Side-chain swaps in a nanobody designed against an S4 domain protein

Target, an RNA-binding S4 domain-containing protein from Actinomycetota: MTSEPVIEVPIHDDAIRLGQLLKLSGVVEDGAEARELIQTGRVSVDGEVETRRAHQVAPGSRVELPGVVLTVVHAGTES

Starting nanobody: QVQLVESGGGLVQPGRSLRLSCAASGYLVSPYTRAWYRQAPGKQRELVASISLFGGTKYADSVKGRFTISRDNGKNTVYLQMNSLKPEDTAVYYCNVKYSPYWGQGTQVTVSS

The predicted pose of the binder on its target:
């Protein structure tokens, strides 16, 4: 039983555009690949397919792609 | 810790082929875009090819049509098939997790008569 890899992606703002998140994560080749994945329905945000690359994603969200999961976290978060 | 090990280099005559392999170990490597770079004597290291988890690829203009990058996600391994080799392809070839400081030790490819 193999779970998909999970990558934490820290952001400094309260949200990030979905297309920018994919680029920041290092899993896509470039912005064109990010757009293609999103617009063809291969990306889910918090369990729902999202096709808009400008959709805002906040810390605490889980973003699923084929073969990898991204979790958005707030950069510099302290207890 | 991420470790990358290149293999498949060697000395070949012009027009021949080689296949490079880059085996990776480490929990966080498999989802990232993987790349091959090369560095010839007296030159800067340059991108040769890269491939994403999703099959997106890029190639340097000088190798398009001759080199093919591929990956086997189950083996955490990336390949570079180098066909129609030219003396100008002589270099040390490095694999890399793109946009990261993780590099292999390099494998020498020498194309000479």
């Amino acid at each position: 039983m193999t779970s998909e890899p999970v990558i934490e992606v820290p952001i400094h703002d309260d949200a990030i555009r979905l297309g920018q998140l994919l680029k920041l994560s290092g899993v896509v080749e470039d912005g064109a690949e990010a757009r293609e994945l999103i617009q063809t329905g291969r990306v889910s945000v918090d369990g729902e397919v999202e096709t808009r690359r400008a959709h805002q994603v906040a810390p605490g969200s889980r973003v699923e792609l084929p073969g990898v999961v991204l979790t958005v976290v707030h950069a510099g978060t302290e207890s | 810790q991420v470790q990358l090990v290149e293999s498949g280099g060697g000395l070949v005559q012009p027009g021949r082929s080689l296949r490079l392999s880059c085996a990776a170990s480490g929990y966080l490597v498999s989802p990232y875009t993987r790349a091959w770079y090369r560095q010839a004597p007296g030159k800067q290291r340059e991108l040769v090819a890269s491939i994403s988890l999703f099959g997106g690829t890029k190639y340097a203009d000088s190798v398009k049509g001759r080199f093919t990058i591929s990956r086997d996600n189950g083996k955490n391994t990336v390949y570079l098939q180098m066909n129609s080799l030219k003396p100008e392809d002589t270099a040390v070839y490095y694999c890399n997790v793109k946009y990261s400081p993780y590099w292999g030790q390099g494998t020498q490819v020498t194309v000479s008569s």

The site centres on the target loop from Gly26 to Asp30, which offers exposed backbone and two acidic side chains, with helical Glu33 adding a third. Target Val27, Val28, Leu37, Leu65 and Pro66 form a hydrophobic patch, and Pro5, Ile7 and Val68 provide further nonpolar surface. All structures and binding effects described here are computed from modelled complexes, not measured. Residues are numbered sequentially along each chain rather than by an antibody scheme. Each candidate alters the nanobody and is compared with the current lead, initially the starting sequence.

Swapping tyrosine 99 to histidine in CDR3 leaves predicted affinity essentially unchanged. The tyrosine only grazes target Glu29, whereas the histidine rests against target Gly26. The smaller ring finds a contact but brings no net benefit, and the swap is not kept.

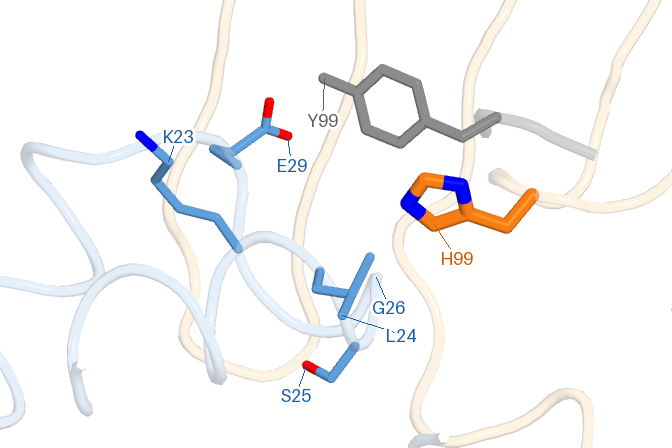
Tyrosine 99 to histidine, with the old side chain in gray, the new one in orange and target Lys23 to Gly26 and Glu29 in blue. These views use one predicted model apiece and draw its polar contacts as dashes; only those that persist from model to model count as bonds in the text.

Isoleucine 51 to phenylalanine, in CDR2, is strongly disfavored by the calculation. The isoleucine has only marginal contact with target Glu29, and the candidate cannot be placed reliably on the target. This position usually faces a nanobody's core, so a bulky ring may disturb the support for CDR2.

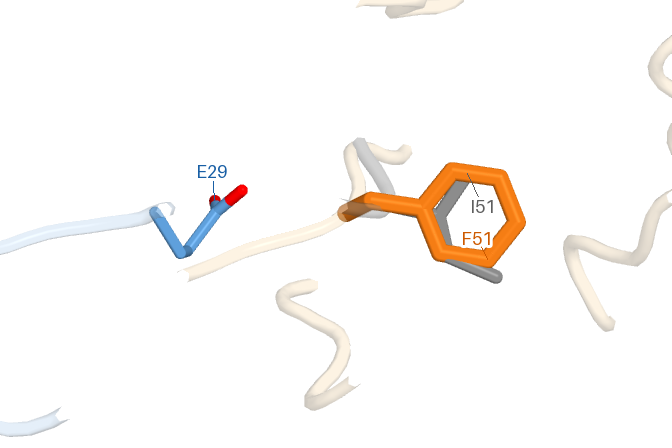
Isoleucine 51 to phenylalanine, laid onto the earlier design's pose, with target Glu29.

When threonine 33 to leucine in CDR1 is paired with lysine 58 to serine in CDR2, predicted affinity falls sharply. In the current lead, Thr33 hydrogen bonds to the backbone of target Gly26 and Val28, while Lys58 lies against target Glu29 and forms a salt bridge with Asp30. No dependable binding pose emerges for the candidate. Crowding by leucine and loss of the charge pair are both plausible causes, but they cannot be separated.

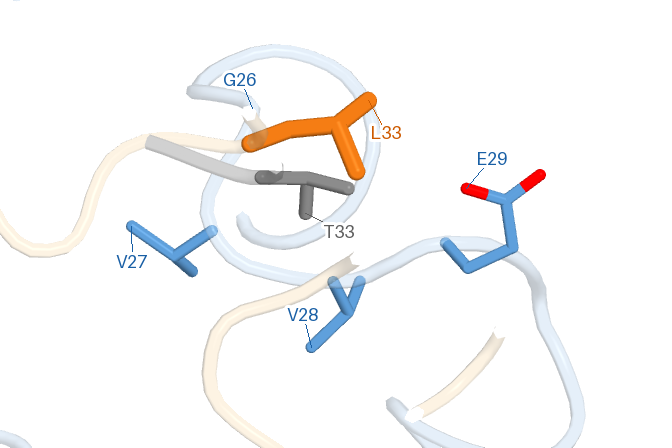
Threonine 33 to leucine, with target Gly26 to Glu29.

With two CDR1 swaps, leucine 28 to glycine and tyrosine 32 to lysine, the modelled interface improves. The leucine merely brushes target Val6 and the glycine has no lasting contact, while the lysine meets target Ile7 and Gly26 as the tyrosine does. The gains appear in CDR3: Lys98 acquires a hydrogen bond to the backbone of target Val28, and Tyr99 bonds to the backbone of target Lys23 and settles against Gly26. The pair may let CDR3 sit closer, although neither swap can be credited alone. This candidate becomes the current lead.

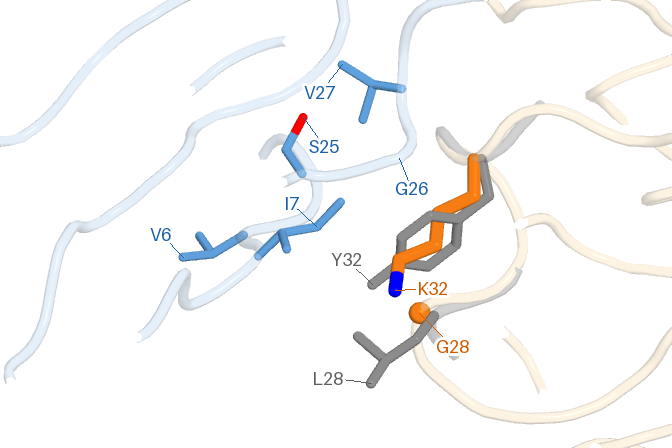
Leucine 28 to glycine and tyrosine 32 to lysine, with target Val6, Ile7 and Ser25 to Val27.

Serine 52 to glycine, in CDR2, is predicted to be severely damaging. The serine touches target Val28, bonds through its backbone to Glu29 and hydrogen bonds to Glu33, whereas glycine makes only glancing contacts. Binder Ile51, Phe54 and Lys58 also lose interactions with the target's acidic residues, and new backbone-directed bonds from binder Thr33 and Leu53 do not compensate. The small hydroxyl side chain probably helps hold CDR2 in register.

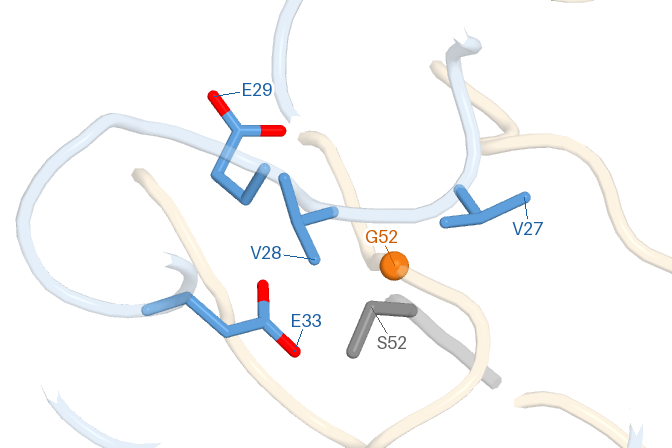
Serine 52 to glycine, with target Val27, Val28, Glu29 and Glu33.

Changing phenylalanine 54 to leucine, also in CDR2, greatly decreases predicted affinity. The ring spans target Val27, Val28, Glu33, Leu37, Leu65 and Pro66, of which leucine retains only Leu37 and Pro66. Although hydrophobic, leucine appears too small to cover the patch.

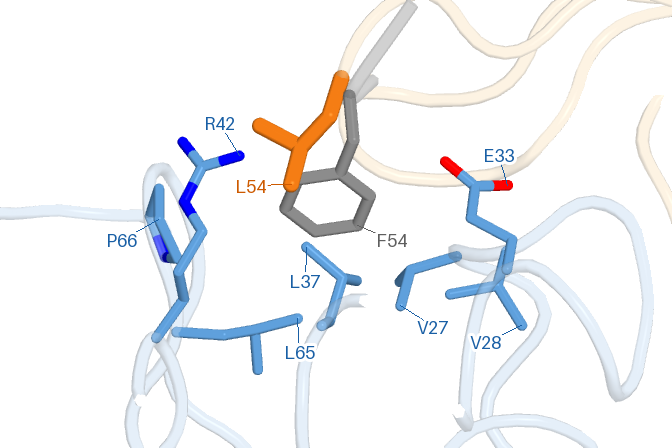
Phenylalanine 54 to leucine, with target Val27, Val28, Glu33, Leu37, Leu65 and Pro66.

On swapping threonine 33 to valine, predicted affinity rises. Valine preserves the main-chain hydrogen bond with target Gly26 and trades the bond to the Val28 backbone for packing against Val27, Val28 and Glu29. The two side chains have nearly the same shape, so a methyl group seems to suit this spot better than a hydroxyl. The gain comes even though binder Ser52 and Leu53 lose contact with target Val28 and Val68, respectively. Val33 joins Gly28 and Lys32 in the current lead.

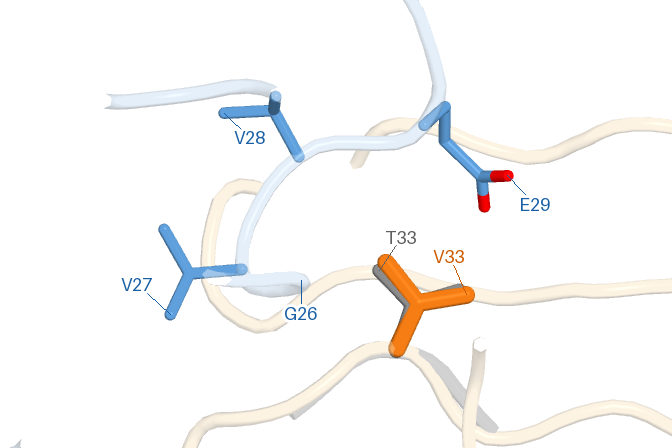
Threonine 33 to valine, with target Gly26 to Glu29.

Leucine 53 to tyrosine, in CDR2, is disfavored by the calculation. Contact shifts from target Gly67 to Val68, and the neighbouring binder Phe54 no longer rests on target Glu33. Accommodating the larger side chain may nudge the phenylalanine from its preferred position.

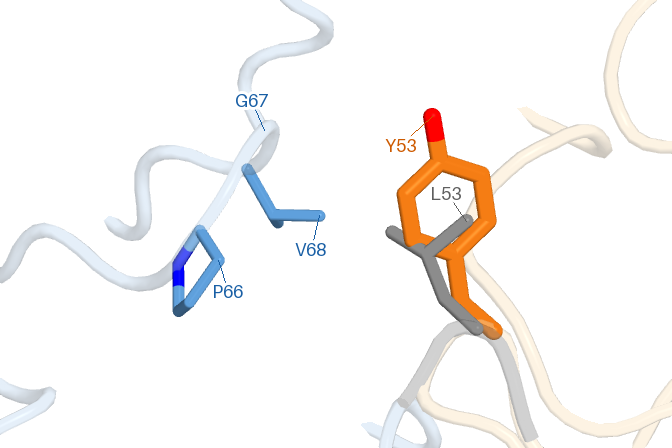
Leucine 53 to tyrosine, with target Pro66, Gly67 and Val68.

With valine 33 to arginine, the modelled interface deteriorates markedly. Arginine keeps the main-chain bond to target Gly26 and gains a salt bridge with Glu29, but gives up the packing against Val27 and Val28. Binder Lys98 and Tyr99 also lose their hydrogen bonds to the target backbone. The long side chain probably displaces CDR3, at a cost the new charge pair cannot repay.

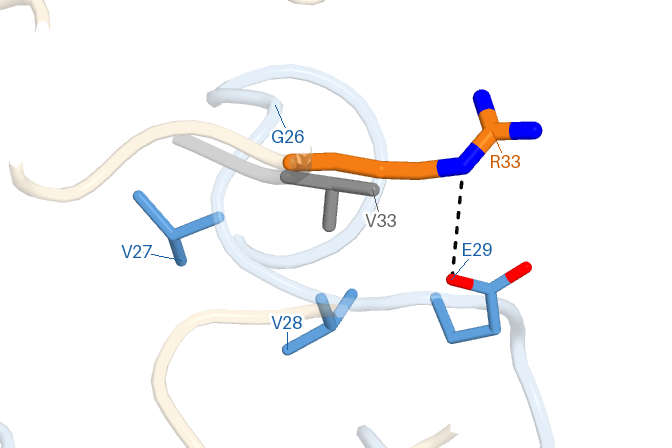
Valine 33 to arginine, with target Gly26 to Glu29.

Phenylalanine 54 to valine brings a steep fall in predicted affinity. Valine reaches only target Glu33, and binder Lys58 loses its packing against target Asp30. As with leucine, the likely problem is that a smaller side chain leaves the hydrophobic patch uncovered.

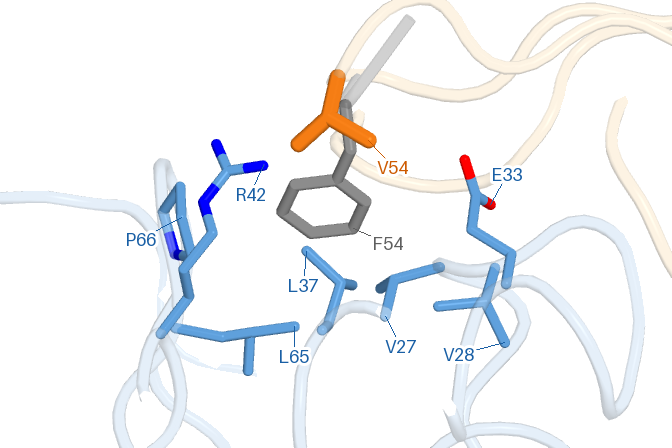
Phenylalanine 54 to valine, with target Val27, Val28, Glu33, Leu37, Leu65 and Pro66.

Tyrosine 99 to phenylalanine is predicted to be tolerated, with no clear gain or loss. Removing the hydroxyl eliminates the hydrogen bond to the backbone of target Lys23, but the ring stays on Gly26. That bond therefore seems to contribute little. The current lead retains tyrosine.

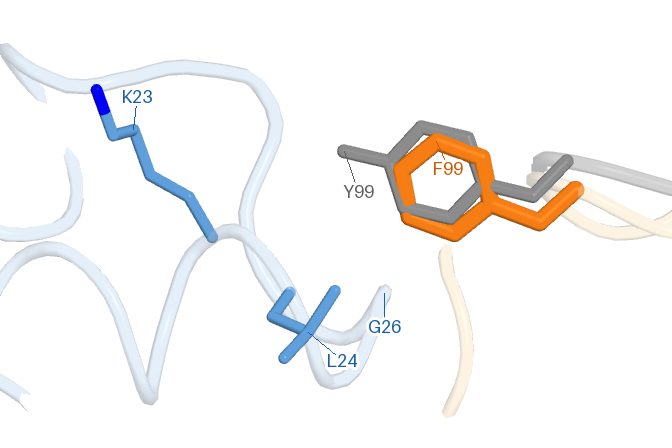
Tyrosine 99 to phenylalanine, with target Lys23, Leu24 and Gly26.

Phenylalanine 54 to leucine, now in a nanobody carrying Val33, is again strongly disfavored by the calculation. Leucine contacts only target Leu37 and Pro66, and binder Gly56 loses its backbone hydrogen bond to target Glu33. The added packing in CDR1 evidently cannot stand in for the aromatic ring.

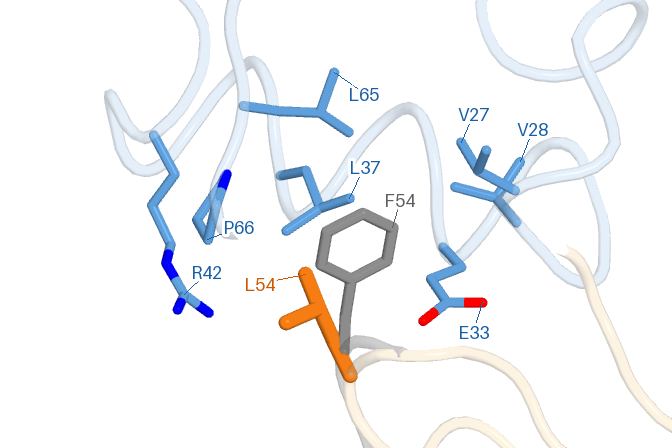
Phenylalanine 54 to leucine, with target Val27, Val28, Glu33, Leu37, Leu65 and Pro66.

Combining glycine 56 to histidine with lysine 58 to serine, both in CDR2, decreases predicted affinity. Histidine lies against target Glu29 and Glu33 but lacks glycine's backbone bond to Glu33, and serine cannot replace the salt bridge to Asp30. Binder Ser52 also loses its bond to target Glu29, and binder Phe54 its contact with target Glu33. Either swap could account for this looser hold on the acidic surface.

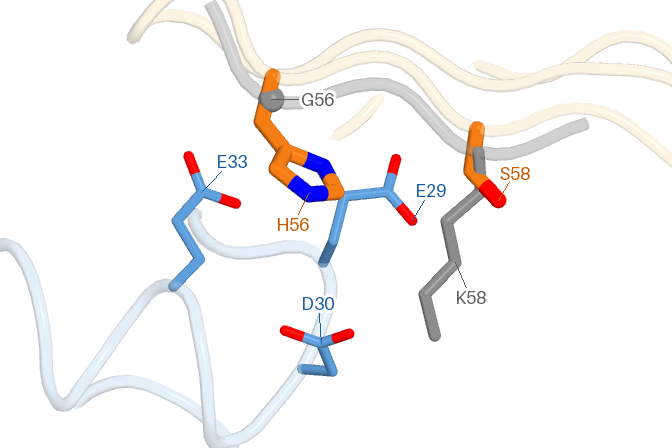
Glycine 56 to histidine and lysine 58 to serine, with target Glu29, Asp30 and Glu33.

Lysine 32 to threonine in CDR1, together with glycine 55 to histidine in CDR2, is predicted to be damaging. Threonine keeps contact with target Gly26 but not Ile7, while position 55 scarcely meets target Glu33 before or after. The CDR3 hydrogen bonds to target Val28 and Lys23, which arrived with binder Gly28 and Lys32, disappear. This suggests that the lysine supports CDR3, though an effect of the histidine cannot be excluded.

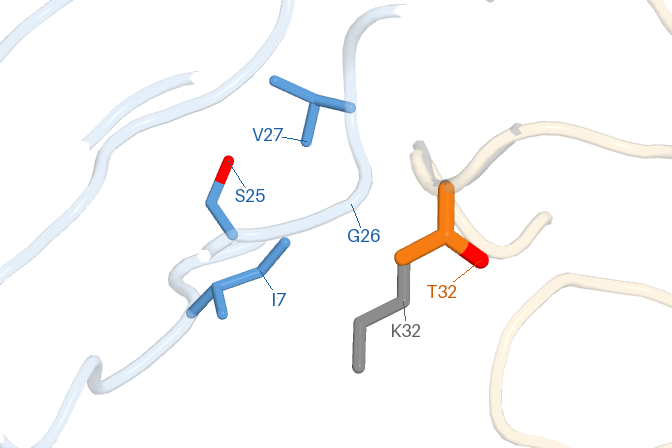
Lysine 32 to threonine, with target Ile7 and Ser25 to Val27.

For the CDR2 pair serine 52 to asparagine and glycine 55 to arginine, predicted affinity falls a long way. The candidate's position on the target is too uncertain for contacts to be assigned. Asparagine may not fit where serine bonds to target Glu29 and Glu33, or the loop may need the flexibility of Gly55, which itself hardly meets the target.

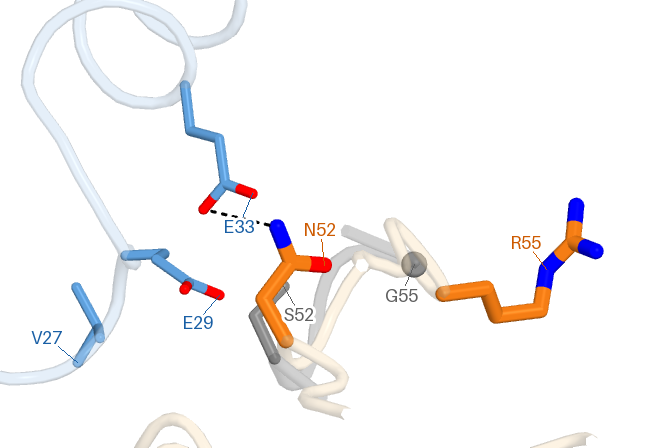
Serine 52 to asparagine and glycine 55 to arginine, with target Val27, Glu29 and Glu33.

After swapping tyrosine 99 to alanine, the modelled interface deteriorates. Alanine loses the bond to target Lys23 and nearly all contact with Gly26. Since phenylalanine is tolerated without that bond, the missing ring is the likelier cause. Glycine has no side chain, so its exposed backbone makes a good resting place for a flat ring.

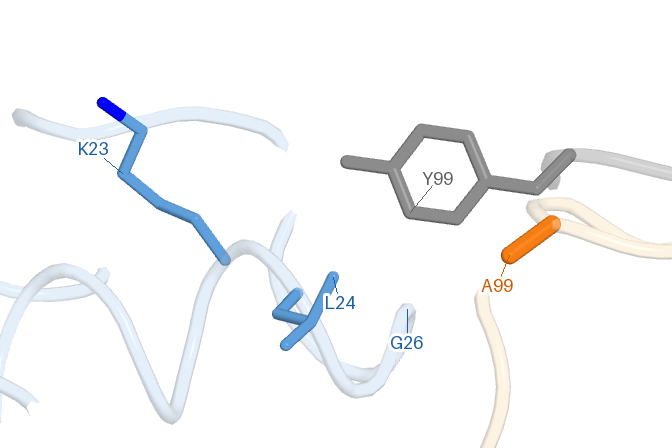
Tyrosine 99 to alanine, with target Lys23, Leu24 and Gly26.

Tyrosine 99 to glutamate is disfavored by the calculation. The interactions with target Lys23 and Gly26 vanish, and no stable contact replaces them. This again points to the ring, and a negative charge may also be unwelcome near the target's acidic loop.

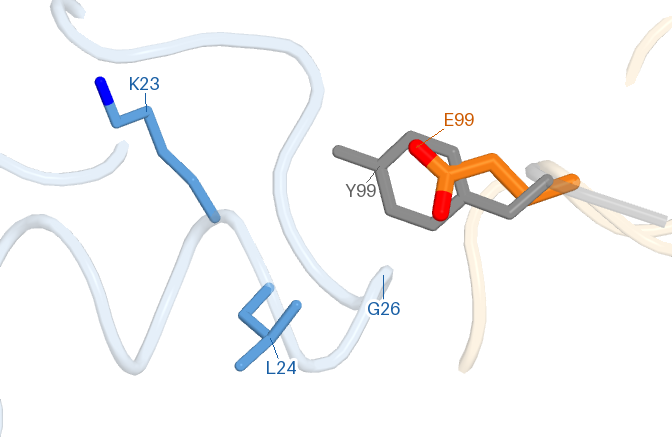
Tyrosine 99 to glutamate, with target Lys23, Leu24 and Gly26.

With lysine 58 to methionine, predicted affinity decreases. Methionine still lies along target Glu29 but loses both the packing and the salt bridge with Asp30. Because the side chains are similar in length, this single swap suggests that the positive charge itself matters.

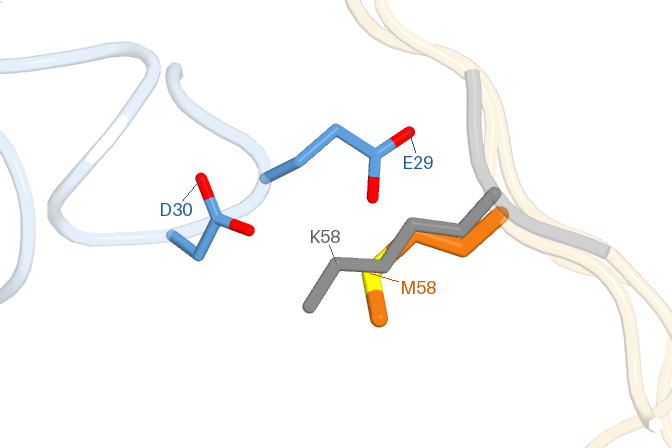
Lysine 58 to methionine, with target Glu29 and Asp30.

The best design carries leucine 28 to glycine, tyrosine 32 to lysine and threonine 33 to valine. The calculation favors it by a wide margin over the starting nanobody, and its interface is modelled with confidence.

Final nanobody: QVQLVESGGGLVQPGRSLRLSCAASGYGVSPKVRAWYRQAPGKQRELVASISLFGGTKYADSVKGRFTISRDNGKNTVYLQMNSLKPEDTAVYYCNVKYSPYWGQGTQVTVSS

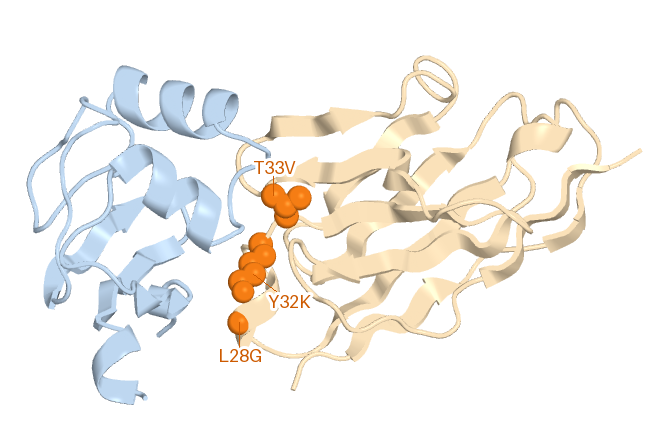
The final complex, with the target in pale blue, the nanobody in pale orange and the side chains that differ from the start as orange spheres.

The predictions favor a binder that covers the target's hydrophobic patch while gripping the backbone and acidic side chains beside it. In CDR2, this means the large ring of Phe54 on the patch, the small hydroxyl side chain of Ser52 at target Glu33, and the positive charge of Lys58 at target Asp30. In CDR1, compact, nonpolar Val33 fits against the target loop, and Pro31 and Lys32 meet target Ile7, with the lysine favored as a pair with binder Gly28. In CDR3, Lys98 bonds to the target backbone, and position 99 calls for an aromatic ring over target Gly26, with the hydroxyl optional.

The predictions argue against smaller aliphatic side chains at binder position 54, glycine at 52, arginine at 33, a neutral residue at 58, alanine or glutamate at 99, and aromatic bulk at 51 or 53. They also lean toward keeping Gly55 and Gly56, although these are changed only alongside other swaps.